Our starting design is a 93-residue minibinder that lays two helices and their connecting loop against a CHRD domain-containing protein from Gammaproteobacteria.

Target: MKLGRKLSLFVVTSTLLFSTITQAQEVFRARLSPMPTTPQTVATILGEGEVILTLNGNSLSVEGNFEGMSSAATGAHVHNGPPAQPGPVIHTLEVTQTTGGSVLGELTLTDEQVEALHNNEFYIQIHSESNPPGELRGWVFLRSHFDN

Starting binder: QVRPFDELLNDLIQKFPGKNYNPAQAGLVASLMIYMDRLDDVSRRRSAEESRPRRAELYRKLRAKLDELAAAPPSANLDALRAEIEALGKEIQ

A model of the two together, with the target as the first chain:
């Protein structure tokens, strides 16, 4: 009776799973909110939005919308800043130049920027005609924190 | 016209000057921002009037934790506060 054939058959059947591992996607969300106001700006810093960010390796796809700003959008950016802390621009986003519309981007991140994203160190900011320093802002977190 | 989330978020940002921000606080600030957003999202859905007293209670608890975190000295041990914030996050459904 030849037991060696069972071992050879086992090896052939178990070694062919290499191609099933794909890079996992991670989905993030930013809620866009009015930036801090002064008595002079309380009536002109308005609106809301939501941005979905999909990370695949070092590629970040950005798709969102905003509405209800006091004046037309002039630009949007991704910033690298710790939670509640401002930081430098790392990428420019496309934005509909109206009081509400789309926010879009396709980014290639460094490994350090991927780590910063996982550490909640990214925020999105939208600028407007009446508020050149910015009108809407939101920090980026894993979307699973907001699933019900 | 100002939502409770926006008010709490701006309060949080104004209470944490950059020069006093440490890594342990950064993690808890992120948690508070996430939980404020989750609670606001539930409130905006307007799905159940029966949950209104509980949402108001949870907003009060979040503000209390924000104030406690902002008052903590840079050298404070934050383990108890972290556990309380995490427990509050579990209450927000």
């Amino acid at each position: 009776m030849k037991l060696g054939r069972k071992l050879s058959l086992f090896v052939v059947t178990s070694t062919l799973l290499f191609s099933t591992i794909t890079q996992a996607q991670e989905v993030f969300r930013a809620r866009l909110s009015p930036m801090p106001t002064t008595p002079q700006t309380v009536a002109t810093i308005l609106g809301e939005g939501e941005v979905i960010l999909t990370l695949n390796g070092n590629s970040l796809s950005v798709e969102g919308n905003f509405e209800g700003m006091s004046s037309a959008a002039t630009g949007a950016h991704v910033h690298n800043g710790p939670p509640a802390q401002p930081g430098p621009v790392i990428h420019t986003l496309e934005v509909t130049q109206t009081t509400g519309g789309s926010v879009l981007g396709e980014l290639t991140l460094t490994d350090e920027q991927v780590e910063a994203l996982h550490n909640n160190e990214f925020y999105i900011q939208i600028h407007s005609e009446s508020n050149p320093p910015g009108e809407l802002r939101g920090w980026v977190f894993l979307r699973s924190h907001f699933d019900n | 016209q100002v939502r409770p989330f926006d008010e709490l978020l701006n309060d949080l940002i104004q209470k944490f000057p950059g020069k006093n921000y440490n890594p342990a606080q950064a993690g808890l600030v992120a948690s508070l921002m996430i939980y404020m957003d989750r609670l606001d999202d539930v409130s905006r859905r307007r799905s159940a009037e029966e949950s209104r007293p509980r949402r108001a209670e949870l907003y009060r608890k979040l503000r209390a934790k924000l104030d406690e975190l902002a008052a903590a000295p840079p050298s404070a041990n934050l383990d108890a506060l972290r556990a309380e914030i995490e427990a509050l996050g579990k209450e927000i459904q």

Binder helix 1 runs past target R31, P36 and A84, and the loop meets target P82, P83 and Q85. Helix 2 covers target W139, F141 and F146 and pairs acidic side chains with target R29 and R31. Every complex here is modelled, and every binding outcome is a prediction, not a measurement. Each variant is compared with its parent, the best design so far.

## Variant 1: Y21N and Q93N

Loop residue Y21 rests against target P82, P83 and Q85, hydrogen-bonding to the P83 backbone, while terminal Q93 grazes target N148. How do Y21N and Q93N affect recognition?

Result: Predicted recognition is essentially the same, and the parent stays. N93 still grazes the target, but N21 makes no lasting contact, suggesting that the tyrosine is dispensable.

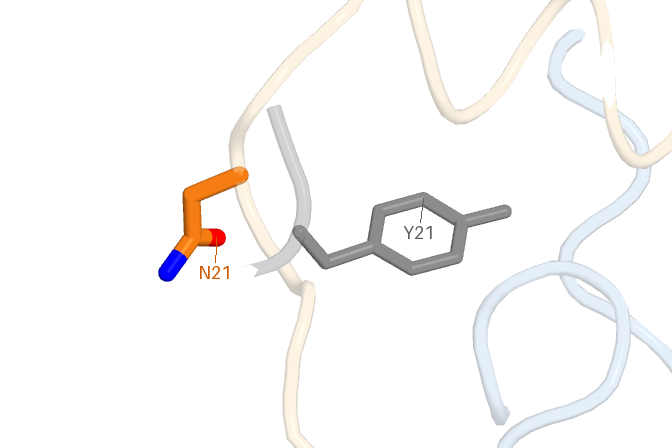
Y21N, with the old binder overlaid on the new pose; old side chains are gray, new ones orange and target residues blue, though none is near enough to appear here. Each close-up shows one of several predicted models, with close polar atoms joined by dashes; the description keeps to bonds found in a majority of the models.

## Variant 2: Y21F and A30I

A30, in helix 2, sits against target P83 and N120, and Y21 shares that proline. What do Y21F and A30I do to affinity?

Result: They lower predicted affinity and are dropped. F21 only skims target P83 and Q85, while I30 keeps alanine's partners. Since losing Y21 is tolerated in variant 1, crowding at position 30 is plausible, though not isolated.

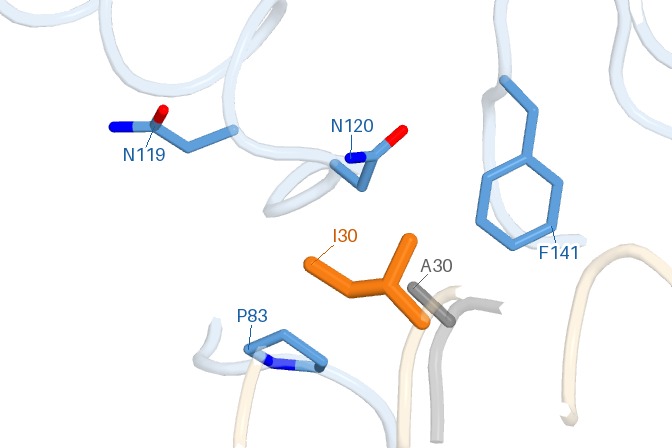
A30I beside target P83, N119, N120 and F141.

## Variant 3: I13E and A26M

I13, in helix 1, leans on target A84, and A26, in helix 2, just reaches target P83. After I13E and A26M, how well does the design bind?

Result: About as well as before, the prediction says, so neither is kept. M26 settles against target P83, while E13 only brushes target A84, Q85 and P86. Gains and losses may cancel.

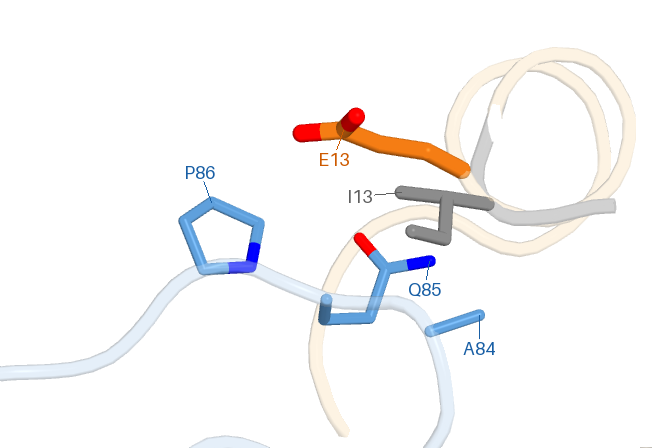
I13E near target A84, Q85 and P86, with the old binder overlaid on the new pose.

## Variant 4: A30H and D37W

In helix 2, A30 meets target P83 and N120, while D37 forms salt bridges with target R29 and R31 and touches F146. Are A30H and D37W a help, a hindrance or neither?

Result: A large predicted hindrance, so the parent stands. H30 hydrogen-bonds to target N120 and W37 reaches target W139 and F141, but both salt bridges disappear and the binder shifts. The two rings probably demand too much room.

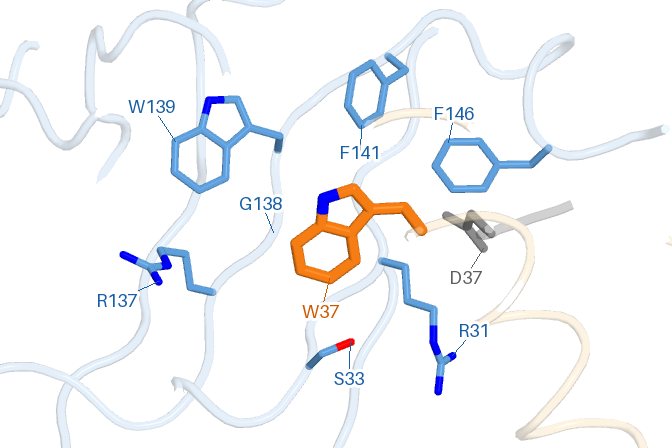
D37W among target R31, S33, W139, F141 and F146.

## Variant 5: M33L and D37I

M33, in helix 2, lies against target P83, W139 and F141, a turn from D37 and its two arginine partners. Do M33L and D37I leave affinity intact?

Result: Predicted affinity actually increases, and this becomes the parent. L33 keeps the two aromatic contacts, I37 fits against target R31, F141 and F146, and binder D41 takes over the bridge to target R29. Covering more aromatic surface while keeping that arginine paired may explain the pair's gain.

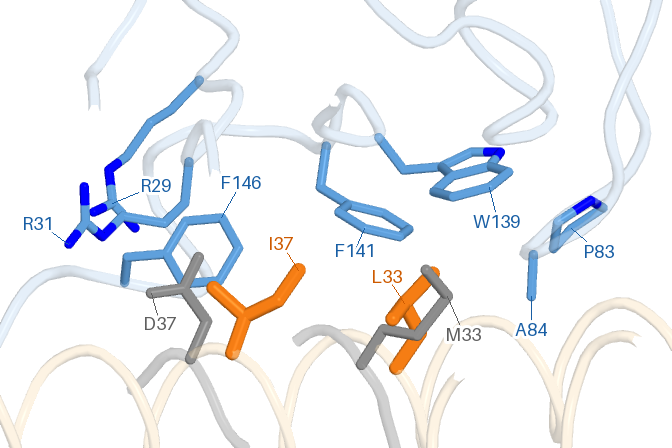
D37I and M33L with target R29, R31, W139, F141 and F146.

## Variant 6: L12P and L33R

L12, in helix 1, now touches target A84, and L33 touches target W139 and F141. What is the effect of L12P and L33R on recognition?

Result: Predicted recognition suffers, and both are discarded. R33 keeps the aromatic contacts and bonds to the target's A84 backbone, but P12 loses contact, and hydrogen bonds to target P83 and Q85 vanish. Proline may distort the helix, and a charge may suit this oily patch poorly.

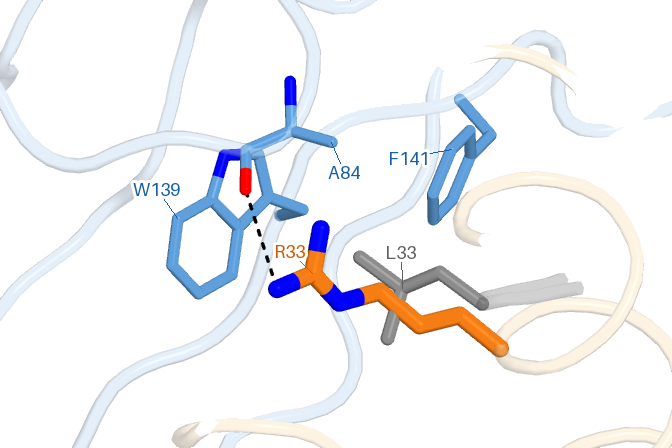
L33R beside target A84, W139 and F141.

## Variant 7: R38D and D41K

In helix 2, R38 hydrogen-bonds to the backbone of target H145, and D41 pairs with target R29. What happens to affinity with R38D and D41K?

Result: Predicted affinity falls sharply, so we keep the parent. Neither new residue holds a contact, and binder I34 loses target F146. Lysine is likely repelled by the arginine, and aspartate cannot donate a hydrogen bond to a backbone carbonyl.

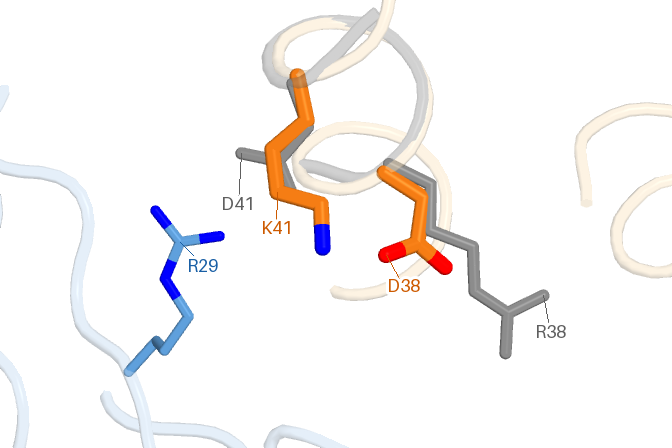
D41K and R38D with target R29, the old binder overlaid on the new pose.

## Variant 8: F16H and R38K

F16, in helix 1, bonds through its backbone to target Q85, while R38 bonds to target H145. How well does the design bind after F16H and R38K?

Result: It is expected to bind about as well, and the parent stays. H16 preserves the backbone bond, which presumably needs no particular side chain. K38 trades its position's hydrogen bond for contact with target F146.

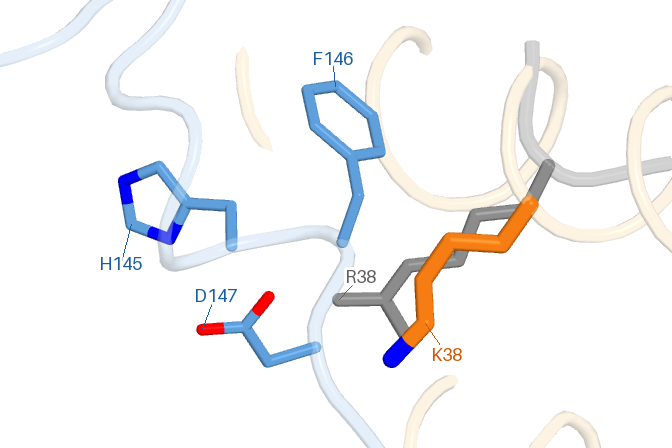
R38K beside target H145, F146 and D147.

## Variant 9: A30L and I34H

A30 faces target P83 and N120, and I34, a turn along helix 2, nestles among target F141, H145 and F146. What is your verdict on A30L and I34H: help, hindrance or neither?

Result: A severe predicted hindrance, and neither is retained. L30 keeps alanine's partners, but binder V29 loses target P83. H34 bonds to the target's H145 backbone while losing F146. Crowding at 30 and polarity at 34 could both contribute.

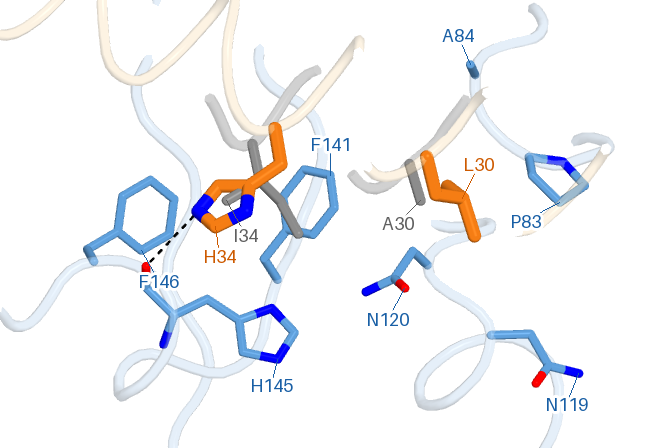
I34H and A30L with target P83, N120, F141, H145 and F146.

## Variant 10: P17S

P17, at the end of helix 1, lightly brushes target Q85. Does P17S leave affinity where it is?

Result: No, computed affinity increases, giving a new parent. The backbone of S17 hydrogen-bonds to target Q85, and binder I13 gains target W139. Unlike proline, serine has a backbone NH and a flexible main chain, which may let the helix end settle against the target.

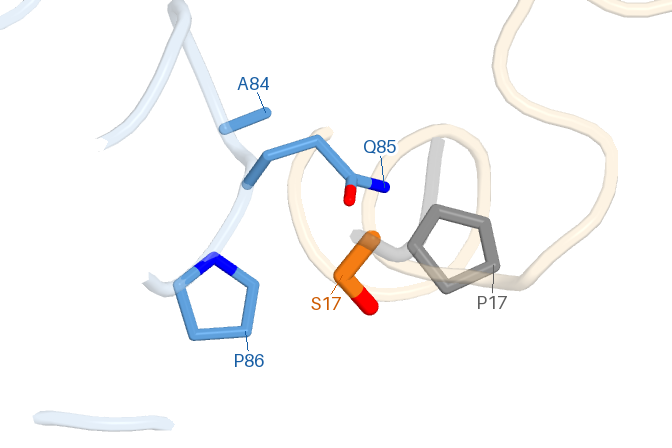
P17S near target A84, Q85 and P86, with the old binder overlaid on the new pose.

## Variant 11: S17D

S17 now holds that backbone bond to target Q85. How does S17D change recognition?

Result: Modelled recognition looks much the same, and serine stays. D17 lacks the bond and only skims target A84 and P86. The preceding gain may therefore owe more to removing proline than to that particular bond.

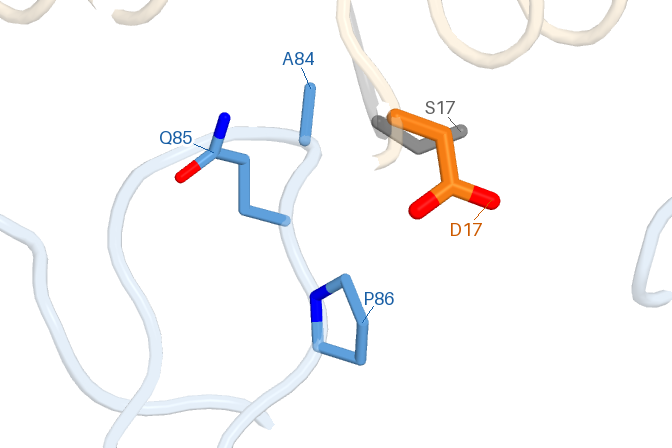
S17D beside target A84, Q85 and P86.

## Variant 12: A26L

A26, early in helix 2, makes glancing contact with target P83. What does A26L do to affinity?

Result: It leaves predicted affinity about unchanged and is not adopted. L26 reaches target P82, but binder Y21 loses that contact, along with target Q85 and its hydrogen bond. One side chain seems simply to displace another.

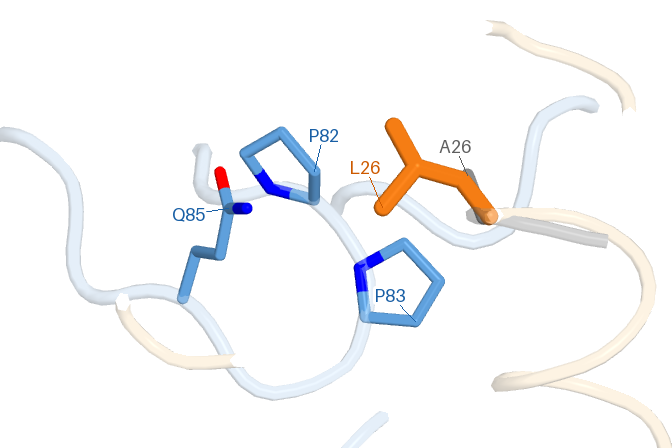
A26L beside target P82, P83 and Q85.

## Variant 13: D6F and I37E

D6, in helix 1, grazes target S33 and P34, while I37 lies against target R31, F141 and F146. With D6F and I37E, how well does the design bind?

Result: About equally well in the prediction, so the parent remains. F6 rests on target P34. E37 loses target F141 but keeps R31 and F146 and bridges to R29. Either new contact might offset the loss, so position 37 apparently need not be hydrophobic.

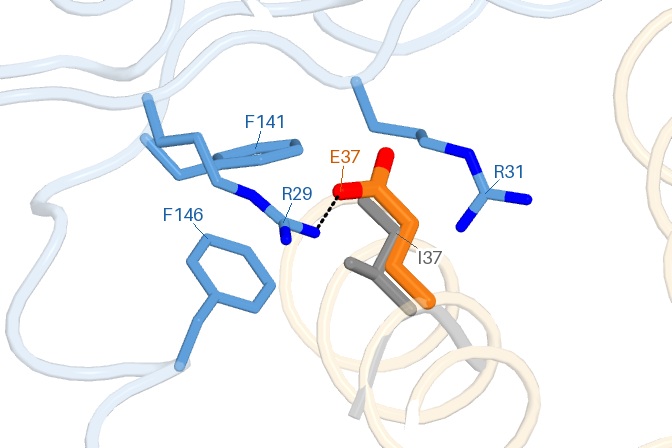
I37E among target R29, R31, F141 and F146.

## Variant 14: L33M and R38K

In this parent, L33 contacts target F141, and R38 bonds to the target's H145 backbone. Do L33M and R38K help, hinder or do neither?

Result: They help predicted binding, and both are carried forward. M33 spans target P83, W139 and F141, while K38 lies along target F146 and bonds to the D147 backbone. Methionine's longer, flexible chain may fill the patch better, although this pair does not separate the two effects.

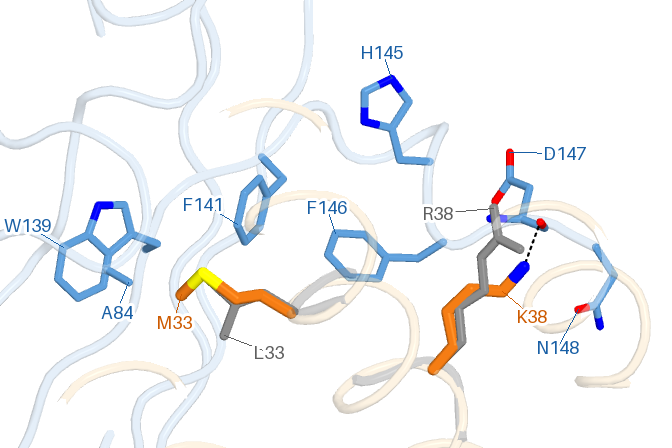
L33M and R38K with target W139, F141, F146 and D147.

## Variant 15: I13F and D41E

I13 touches target A84 and W139, and D41 pairs with target R29. Is affinity intact after I13F and D41E?

Result: Yes, predicted affinity is about the same, and the parent stays. F13 adds target M35, P36, P86 and R137, and E41 bridges both target R29 and R31. Binder D6 and Q14 lose contacts, which may offset these gains.

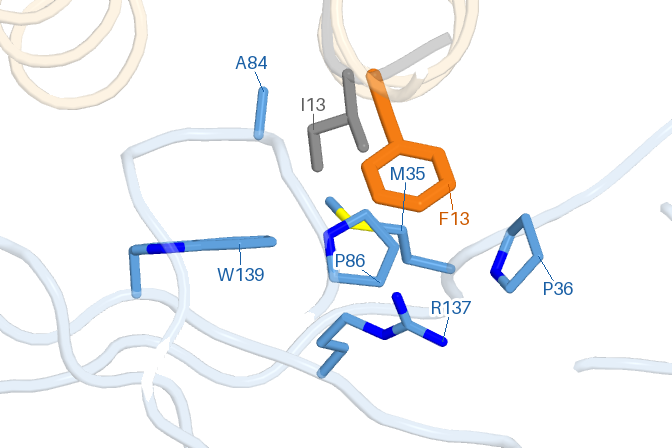
I13F among target M35, P36, A84, P86, R137 and W139.

## Variant 16: V2A and K38R

V2, near the binder's N terminus, brushes target T37 and V42, while K38 engages target F146 and D147. How does recognition respond to V2A and K38R?

Result: Predicted recognition is essentially unaltered, so neither is kept. A2 has no stable contact, and R38 retains only target F146. Lysine and arginine again seem interchangeable, pointing to M33 as the likelier source of the gain in variant 14.

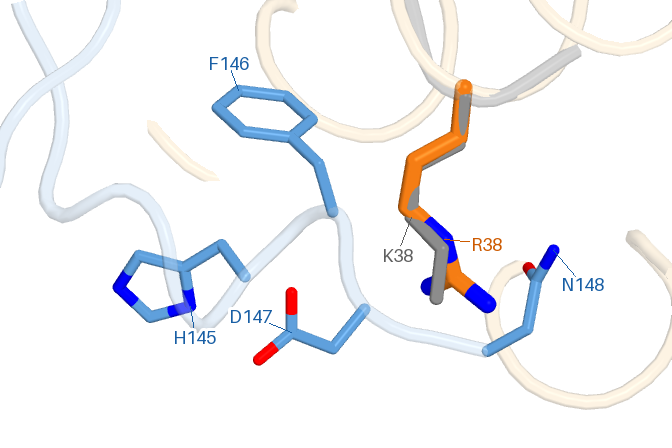
K38R beside target H145, F146, D147 and N148.

## Variant 17: N10F

N10, in helix 1, hydrogen-bonds to the backbone of target P34 and rests against target P36. What does N10F do to affinity?

Result: Computed affinity hardly changes, and the parent is retained. F10 loses the bond but keeps target P36. An aromatic ring against proline may compensate.

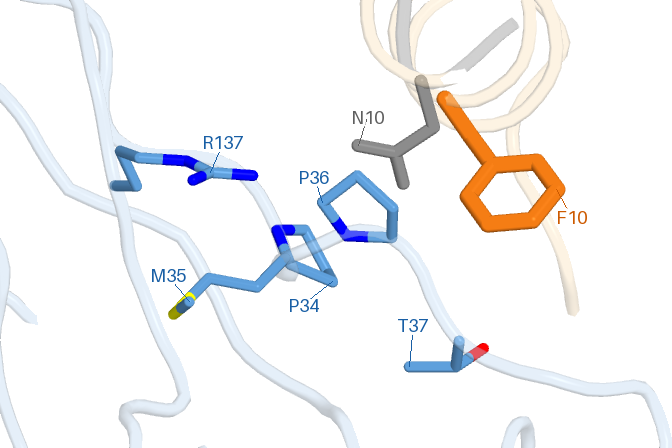
N10F near target P34, M35, P36, T37 and R137.

## Variant 18: N10V

Consider the same N10, with its contacts to target P34 and P36. After N10V, how well does the design bind?

Result: Binding is predicted to be about as good, and asparagine stays. V10 also keeps target P36 without the bond, suggesting that neither the bond nor a ring is essential.

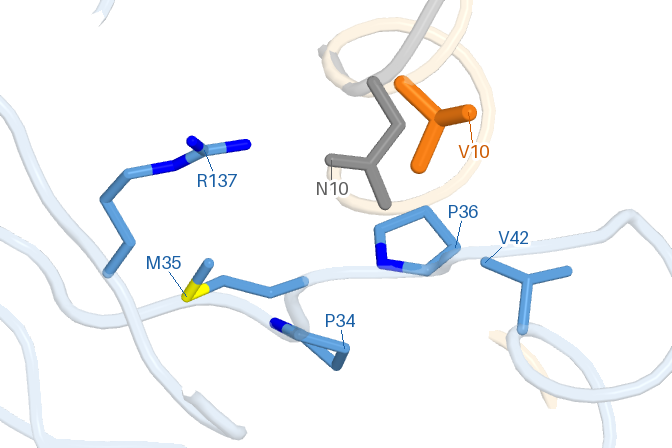
N10V near target P34, M35, P36, V42 and R137.

## What this target wants

The best design is variant 14, predicted to bind far better than the start, with a confidently modelled interface. It carries P17S, D37I and R38K, with position 33 back at methionine.

Final binder: QVRPFDELLNDLIQKFSGKNYNPAQAGLVASLMIYMIKLDDVSRRRSAEESRPRRAELYRKLRAKLDELAAAPPSANLDALRAEIEALGKEIQ

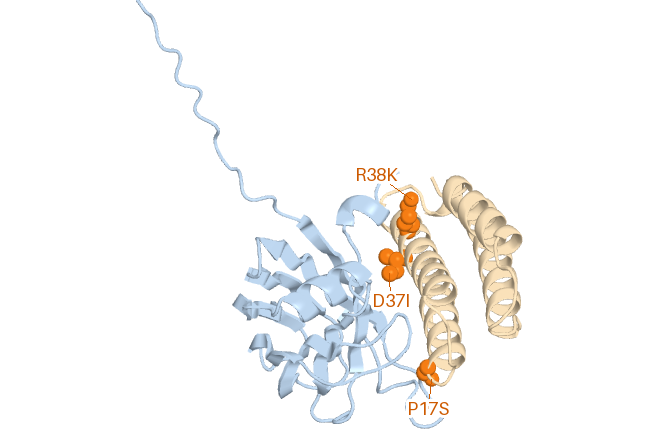
The final complex, with the target pale blue, the binder pale orange and side chains that differ from the start as orange spheres.

The predictions favor a nonpolar face on binder helix 2: small A30 against target P83 and N120, flexible M33 across target P83, W139 and F141, and I34 and I37 over target F141 and F146. Glutamate at 37 is also tolerated alongside D6F. Beside this core, they favor lysine or arginine at binder position 38, and an acid at 41 facing target R29. At the end of helix 1, they prefer serine or aspartate to proline at 17. Binder positions 10, 13, 21 and 26 accept varied side chains, and extra contacts there bring no clear predicted gain.

The features to avoid come from paired replacements, so individual blame is uncertain. The predictions disfavor binders with bulk at 30, histidine at 34, tryptophan at 37, proline at 12 together with arginine at 33, or reversed charges at 38 and 41.